# Design review: a nanobody against ribosomal protein bL17

The nanobody covered a largely helical surface of bL17, a large ribosomal subunit protein from Mycoplasmatota. The site ran from a helix bearing an exposed tryptophan to a neighboring strand and several arginines. Nothing was measured: all structures and outcomes here were computed predictions.

Target sequence: MANPKQLFRRNSEWWNHVERSLVTDVIIHSEITTTLERAKRIKSKIDKMIALGKINTLSSRRQAIKYLINKPSKDPKKDAVQYLFSVVAPKYKDRNGGYTRIIKVANRKGDNAKMAIIQLV

Starting nanobody: EVKLVESGGGLVQPGGSLRLSCAASGRTSSIYVMGWYRQTPGKQRDLVAGIFSYGSTFYGDSVKGRFTISRDNTKNTVYLQMNSLKPEDTAVYYCAASLLDSGPLSEPDYWGQGTQVTVSS

Co-folded model of the target and the binder:
Amino acid sequence: MANPKQLFRRNSEWWNHVERSLVTDVIIHSEITTTLERAKRIKSKIDKMIALGKINTLSSRRQAIKYLINKPSKDPKKDAVQYLFSVVAPKYKDRNGGYTRIIKVANRKGDNAKMAIIQLV
Amino acid sequence: EVKLVESGGGLVQPGGSLRLSCAASGRTSSIYVMGWYRQTPGKQRDLVAGIFSYGSTFYGDSVKGRFTISRDNTKNTVYLQMNSLKPEDTAVYYCAASLLDSGPLSEPDYWGQGTQVTVSS
């Protein structure tokens, strides 16, 4: 079956939901393991969310609420947005950008997929 | 790999209801999200609904409030309850899934064969 680039671009709605879920997971768990391609796609979005948390205005909170998935964090008293603004973002008050890194790991044996860890620095 | 098999399609009158099922087999523990697309002739597939392994759901705008996606973790099965059906809901409905750790960037990793839903008086 042919896989033209135009078909992939028009399926962005599914990816948008997956992307938001992956970004949310990195925020609340500090890292995930996934494919290198997915790690690269979400890196800038994670950095953007942390930057919003550092700004900490009503507007930056509304943007984060719109993007992050509504799920509990590892602190049972905080959802993902509360965790971003009260726990994650304050750690980076003296840092301007570059809040994540990608670590390439061994290719997965079964399908030889390029794998990576994406984590908060 | 993952195999997806749909069932439950058919002919129904406007205002009626149908329930679609999608059974997953194979490498099901890696499934991060399952969902449904639909396609009318000459058009591209449209997102209908999705459900993450952790239970969060999302819907396309045209079905929000009328359709409900749910899952049975013990059977690796996802259901689409379709209520208040309209002629414009007539389409082939495809089950779709993505793994956490593999797959192309912009679309679901796996697709079912499709099941026809026809809403007509």

Numbering is sequential along each chain and follows no antibody scheme. In the starting model, the binder's Val33, Tyr37, Leu47, Phe58, Ala96, Ser98 and Pro108 surrounded target Trp14. The binder's CDR1 and CDR2 loops lay farther along the same helix, while CDR3 reached target Thr34, Arg38 and Arg108. Each variant was made from the best design so far, called the parent, and compared with it.

## 1. Arg27 to Trp and Phe58 to Glu

This pair of edits was predicted to underperform the parent by a wide margin. Binder Arg27, in CDR1, had sat near the like charge of target Arg108, while Phe58, in CDR2, had rested against target Trp14 and His17. The variant could not be placed reliably. Trading an aromatic ring for a carboxylate may have been costly, but the edits' effects could not be separated.

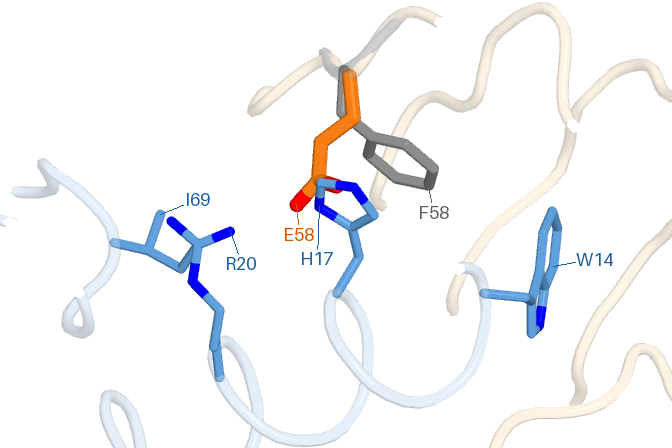
Phe58 to Glu, overlaid on the parent's pose, with the old side chain gray, the new one orange and target Trp14, His17, Arg20 and Ile69 blue. The close-ups each come from a single predicted structure, whose polar contacts are dashed; some don't hold up in repeat predictions, and the text doesn't count them.

## 2. Tyr54 to Asn and Ser56 to Arg

With these CDR2 edits, predicted affinity decreased sharply. Binder Tyr54 had hydrogen-bonded to target Ser21 and leaned on Lys71, whereas binder Ser56 had only grazed target Ile69. No dependable pose emerged. Losing the ring or adding positive charge near the lysine might each have contributed.

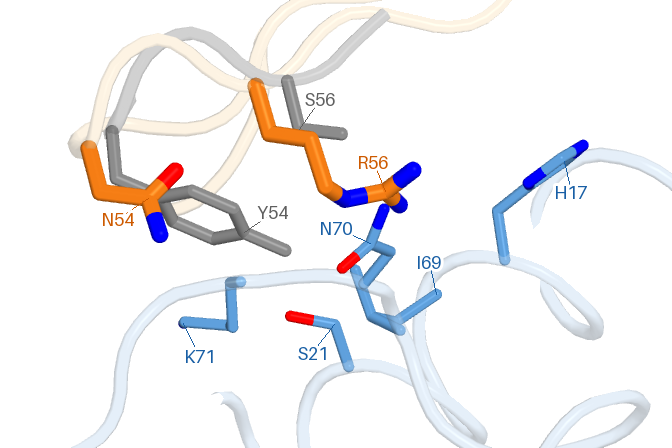
Tyr54 to Asn and Ser56 to Arg, with target His17, Ser21, Ile69 and Lys71.

## 3. Ser106 to Tyr

Modelled binding improved after this CDR3 edit. The serine had made only glancing contact with target Asn11, Ser12 and Trp15. Tyrosine lay against target Phe8, Arg9 and Arg10 and made a backbone hydrogen bond to Ser12. Its broad ring, suited to aromatic and arginine neighbors, probably covered surface that serine could not reach. Tyr106 was carried forward.

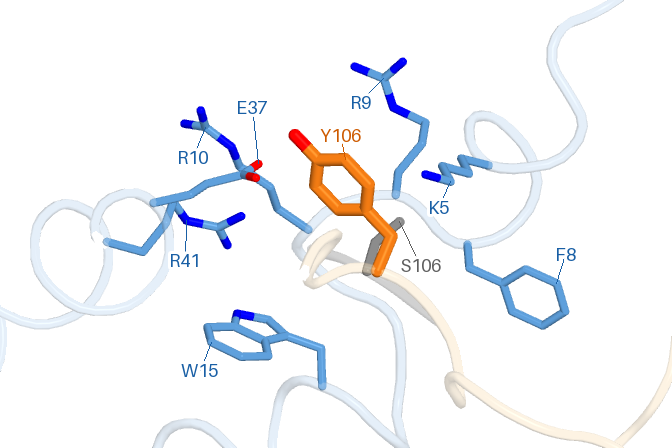
Ser106 to Tyr, with target Phe8, Arg9, Arg10, Trp15 and Arg41.

## 4. Leu99 to Arg and Pro108 to Ile

Judged against the parent, this CDR3 variant's predicted hold was firmer. Binder Ile108 kept proline's contact with target Trp14 and added Asn11. Binder Arg99 preserved a backbone hydrogen bond to target Arg38, though it brought a like charge near target Arg108. Nearby, binder Leu100 gained packing against target Leu22 and Thr34, and binder Asp101 against that same threonine. The loop seemed better seated, but neither edit could be credited alone. Both were kept.

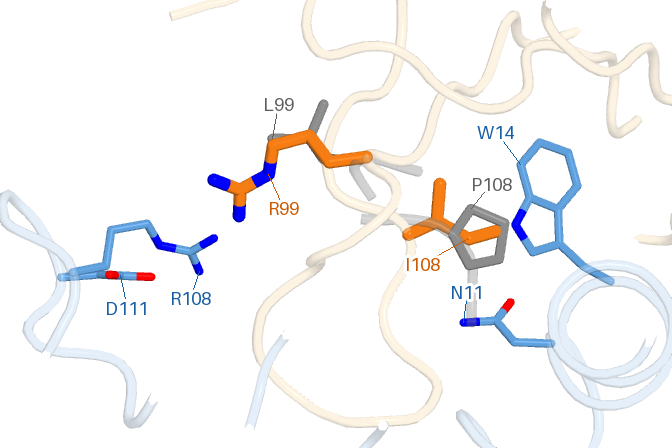
Leu99 to Arg and Pro108 to Ile, with target Asn11, Trp14, Arg108 and Asp111.

## 5. Leu105 to Phe

For this CDR3 edit, the computed verdict on binding was strongly unfavorable. Leucine had nestled among target Trp15, Glu37, Arg38 and Arg41, with backbone hydrogen bonds to Glu37 and Arg38. Phenylalanine retained only Arg41, and binder Leu100 and Asp101 lost their packing against target Thr34. The larger, rigid ring probably fitted poorly and displaced the loop.

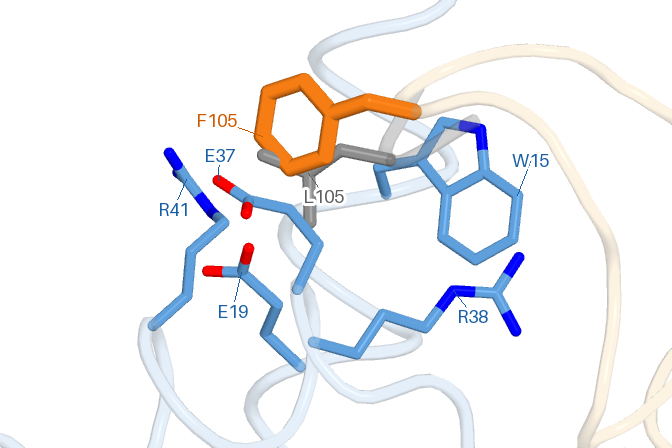
Leu105 to Phe, with target Trp15, Glu37, Arg38 and Arg41.

## 6. Phe58 to Ile

The Ile58 variant showed much poorer predicted binding. Isoleucine still touched target Trp14 but exchanged His17 for Glu13. The binder's framework gained contacts with target Leu7 and Phe8, while binder Tyr32 and Phe52 lost packing against target Leu22 and Ser21, respectively. This suggested that the binder shifted once a short, branched side chain replaced the flat ring.

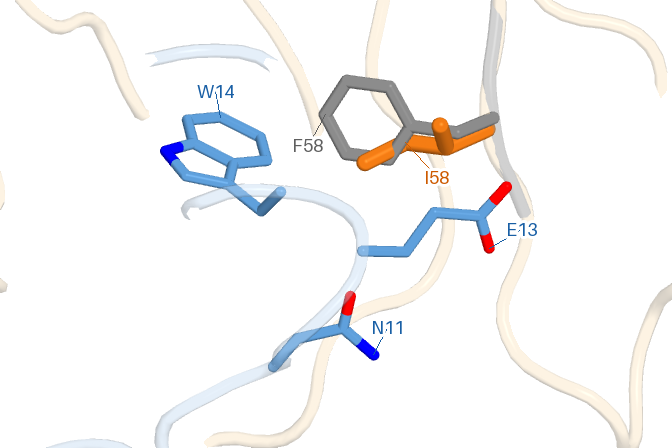
Phe58 to Ile, with the parent overlaid on the variant's pose beside target Asn11, Glu13 and Trp14.

## 7. Ser56 to Trp and Phe58 to Tyr

Together, these CDR2 edits were predicted to fall far short of the parent. Binder Ser56 had skimmed target Ile69, and binder Phe58 had spanned target Trp14 and His17. The new pose was too uncertain to interpret. Either the bulky indole or the added hydroxyl could have interfered, so tyrosine's own effect remained unknown.

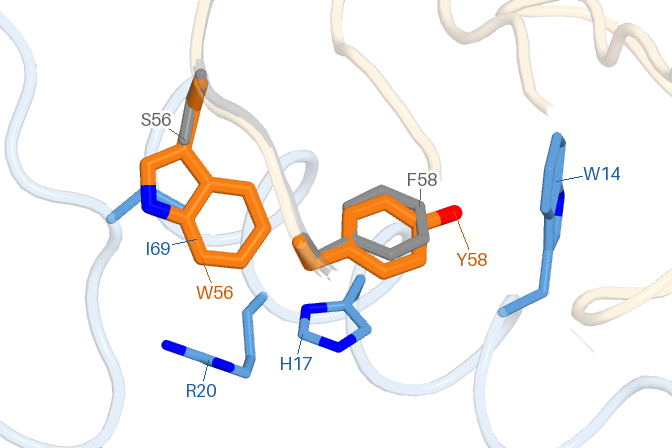
Ser56 to Trp and Phe58 to Tyr, overlaid on the parent's pose beside target Trp14, His17, Arg20 and Ile69.

## 8. Phe58 to Met

The Met58 variant's expected affinity decreased steeply. Phenylalanine's contacts with target Trp14 and His17 gave way to an unreliable pose. Methionine is hydrophobic but flexible, and its result, alongside isoleucine's, implied that this position depended on ring shape as well as hydrophobicity.

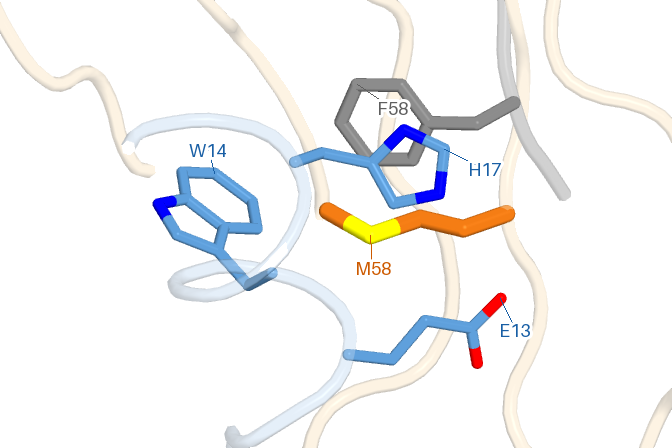
Phe58 to Met, with target Glu13, Trp14 and His17.

## 9. Pro104 to Arg

After this CDR3 edit, predicted binding improved. Proline had brushed target Glu37, and arginine made similarly faint contact with target Pro4, Leu7, Glu37 and Arg38. These contacts did not explain the gain, although a freer backbone or attraction to the glutamate was possible. Arg104 joined the parent.

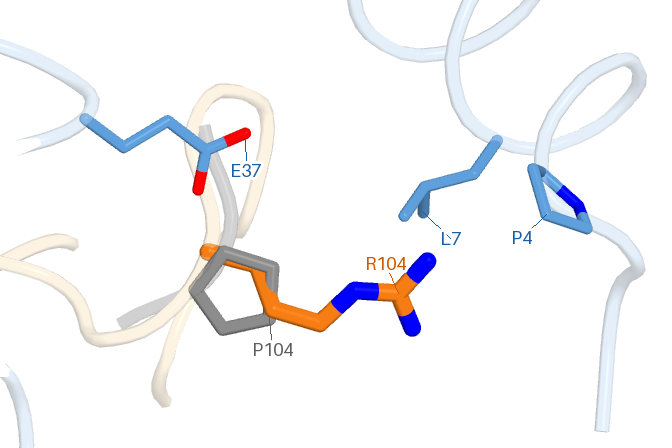
Pro104 to Arg, with target Pro4, Leu7 and Glu37.

## 10. Tyr106 to Ser and Ile108 to Pro

With these two starting residues restored, the modelled hold was far looser than the parent's. Binder Tyr106 had by now packed against target Phe8, Trp15 and Arg41, with hydrogen bonds to Arg41 and Asn11. Serine offered only a backbone hydrogen bond to target Ser12. Binder Pro108 kept target Trp14 but lost Asn11. The result agreed with tyrosine's earlier benefit without isolating isoleucine's share.

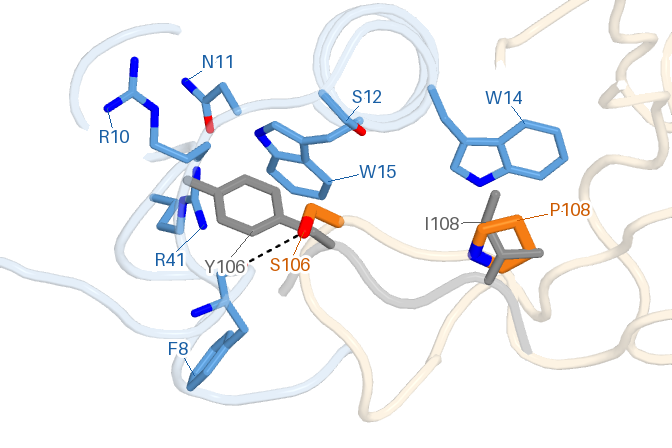
Tyr106 to Ser and Ile108 to Pro, with target Phe8, Asn11, Ser12, Trp14, Trp15 and Arg41.

## 11. Asp101 to Tyr

The binding prediction for this CDR3 edit was very unfavorable. Tyrosine kept the backbone hydrogen bond to target Arg108 and added packing against Thr33 and Arg108, but gave up aspartate's salt bridge to that arginine. Binder Leu100 also lost packing against target Leu22 and Thr34. A new salt bridge from binder Arg99 to target Asp111 apparently did not compensate.

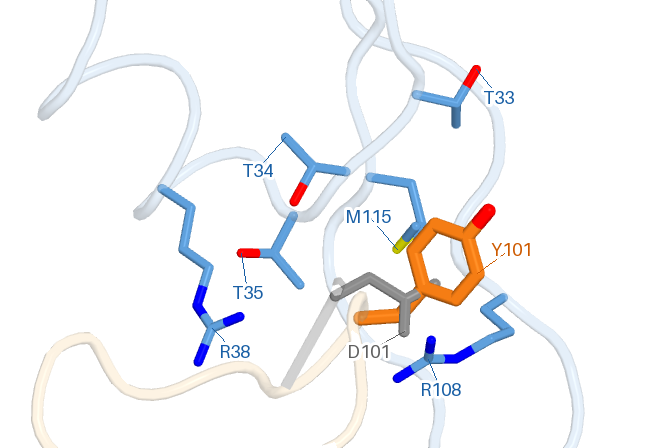
Asp101 to Tyr, with target Thr33, Thr34, Arg108 and Met115.

## 12. Val33 to Phe

This CDR1 variant showed far poorer computed binding. Valine had lined the pocket around target Trp14, and with phenylalanine no trustworthy pose was found. The ring plausibly took up room that the tryptophan needed.

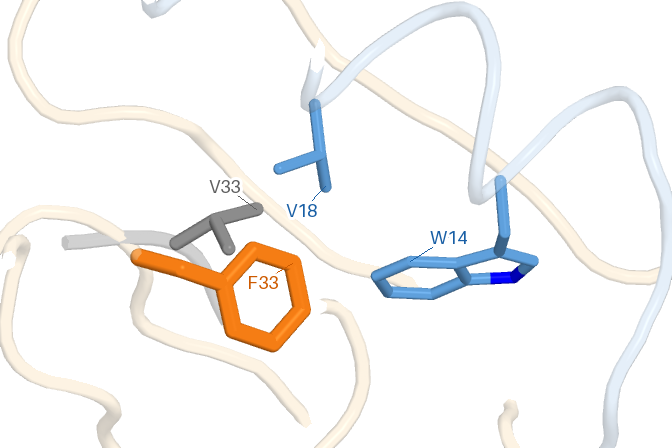
Val33 to Phe, with target Trp14 and Val18.

## 13. Ser102 to Trp

This CDR3 variant was predicted to underperform the parent badly. Serine had lightly touched target Thr35, Arg38 and Arg108. Tryptophan reached target Asp111 and made a backbone hydrogen bond to Arg38. However, binder Leu100 and Asp101 lost packing against target Thr34, and binder Tyr37 lost its hydrogen bond to the backbone of target Arg10. Accommodating the indole probably disturbed more than it added.

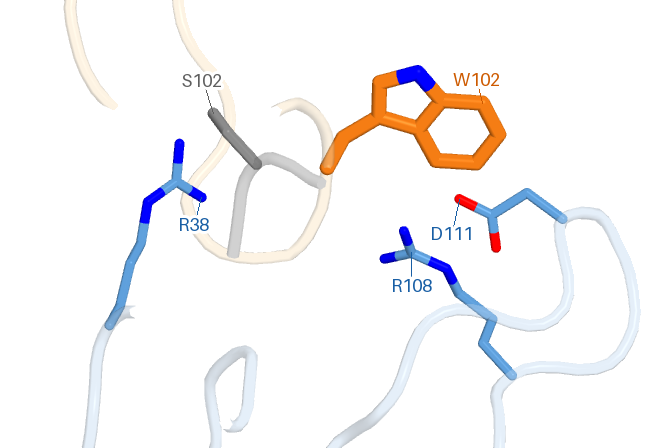
Ser102 to Trp, with target Arg38, Arg108 and Asp111.

## 14. Tyr54 to Trp

The Trp54 variant's modelled affinity decreased greatly. Tryptophan lay against target Ser21 and Lys71 but lacked tyrosine's hydrogen bond to Ser21 and its contact with Ile69. Binder Tyr106 also lost its hydrogen bond to target Arg41. A larger ring seemed a poor substitute for a well-placed phenol.

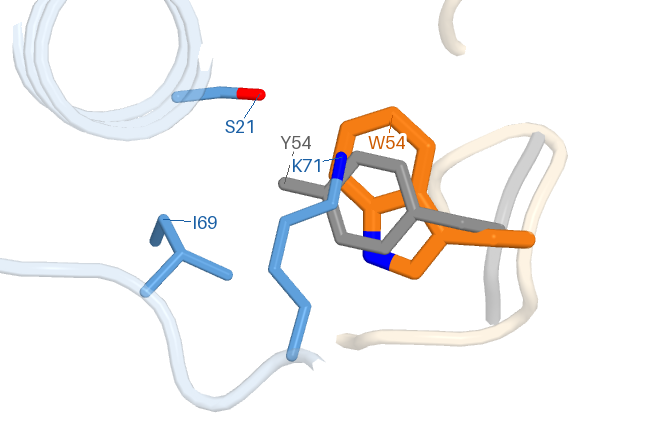
Tyr54 to Trp, with target Ser21, Ile69 and Lys71.

## 15. Tyr54 to Gly

Predicted binding deteriorated with glycine, though less than with tryptophan. Tyrosine's contacts with target Ser21, Ile69 and Lys71 disappeared, while binder Tyr32 gained packing against target Val18 and a hydrogen bond to the backbone of Leu22. A gap may have been easier to accommodate than an ill-fitting ring.

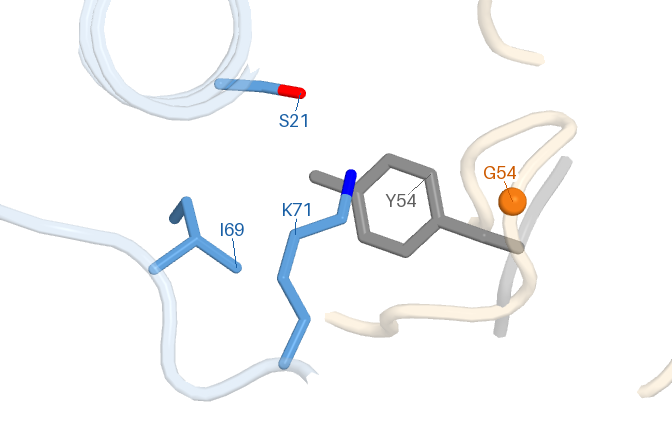
Tyr54 to Gly, with target Ser21, Ile69 and Lys71.

## The resulting design and what the target favors

The best design was variant 9, which carried Leu99 to Arg, Pro104 to Arg, Ser106 to Tyr and Pro108 to Ile. It was predicted to bind far better than the starting nanobody, with a confidently modelled interface.

Final nanobody: EVKLVESGGGLVQPGGSLRLSCAASGRTSSIYVMGWYRQTPGKQRDLVAGIFSYGSTFYGDSVKGRFTISRDNTKNTVYLQMNSLKPEDTAVYYCAASRLDSGRLYEIDYWGQGTQVTVSS

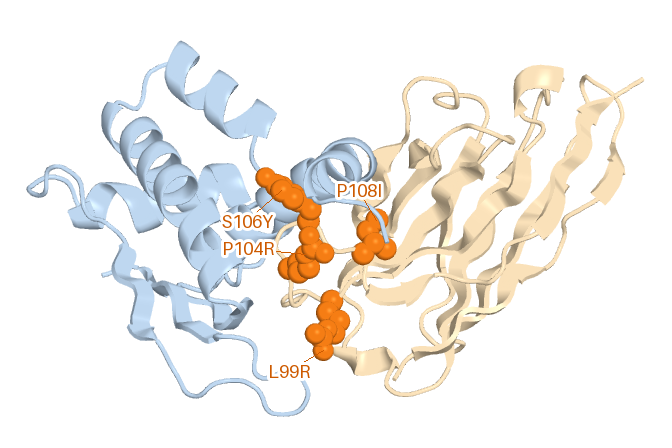
The final complex, with the target pale blue, the binder pale orange and side chains that differ from the start as orange spheres.

The predictions favored a binder that enclosed target Trp14, with a compact valine at binder position 33 and phenylalanine at 58. Farther along that helix, they favored binder Tyr54, which combined packing with a hydrogen bond to target Ser21.

In the binder's CDR3, they favored an acidic Asp101 facing target Arg108, a small Ser102, an aliphatic Leu105 and an aromatic Tyr106. Binder Arg104 helped for unclear reasons, and Arg99 and Ile108 were supported only as a pair.

The predictions argued against replacing binder Tyr54 or Phe58, and against bulky aromatics at binder positions 33, 101, 102 and 105. They also suggested preserving the packing of binder Leu100 against target Thr34, whose loss repeatedly accompanied weaker predicted binding.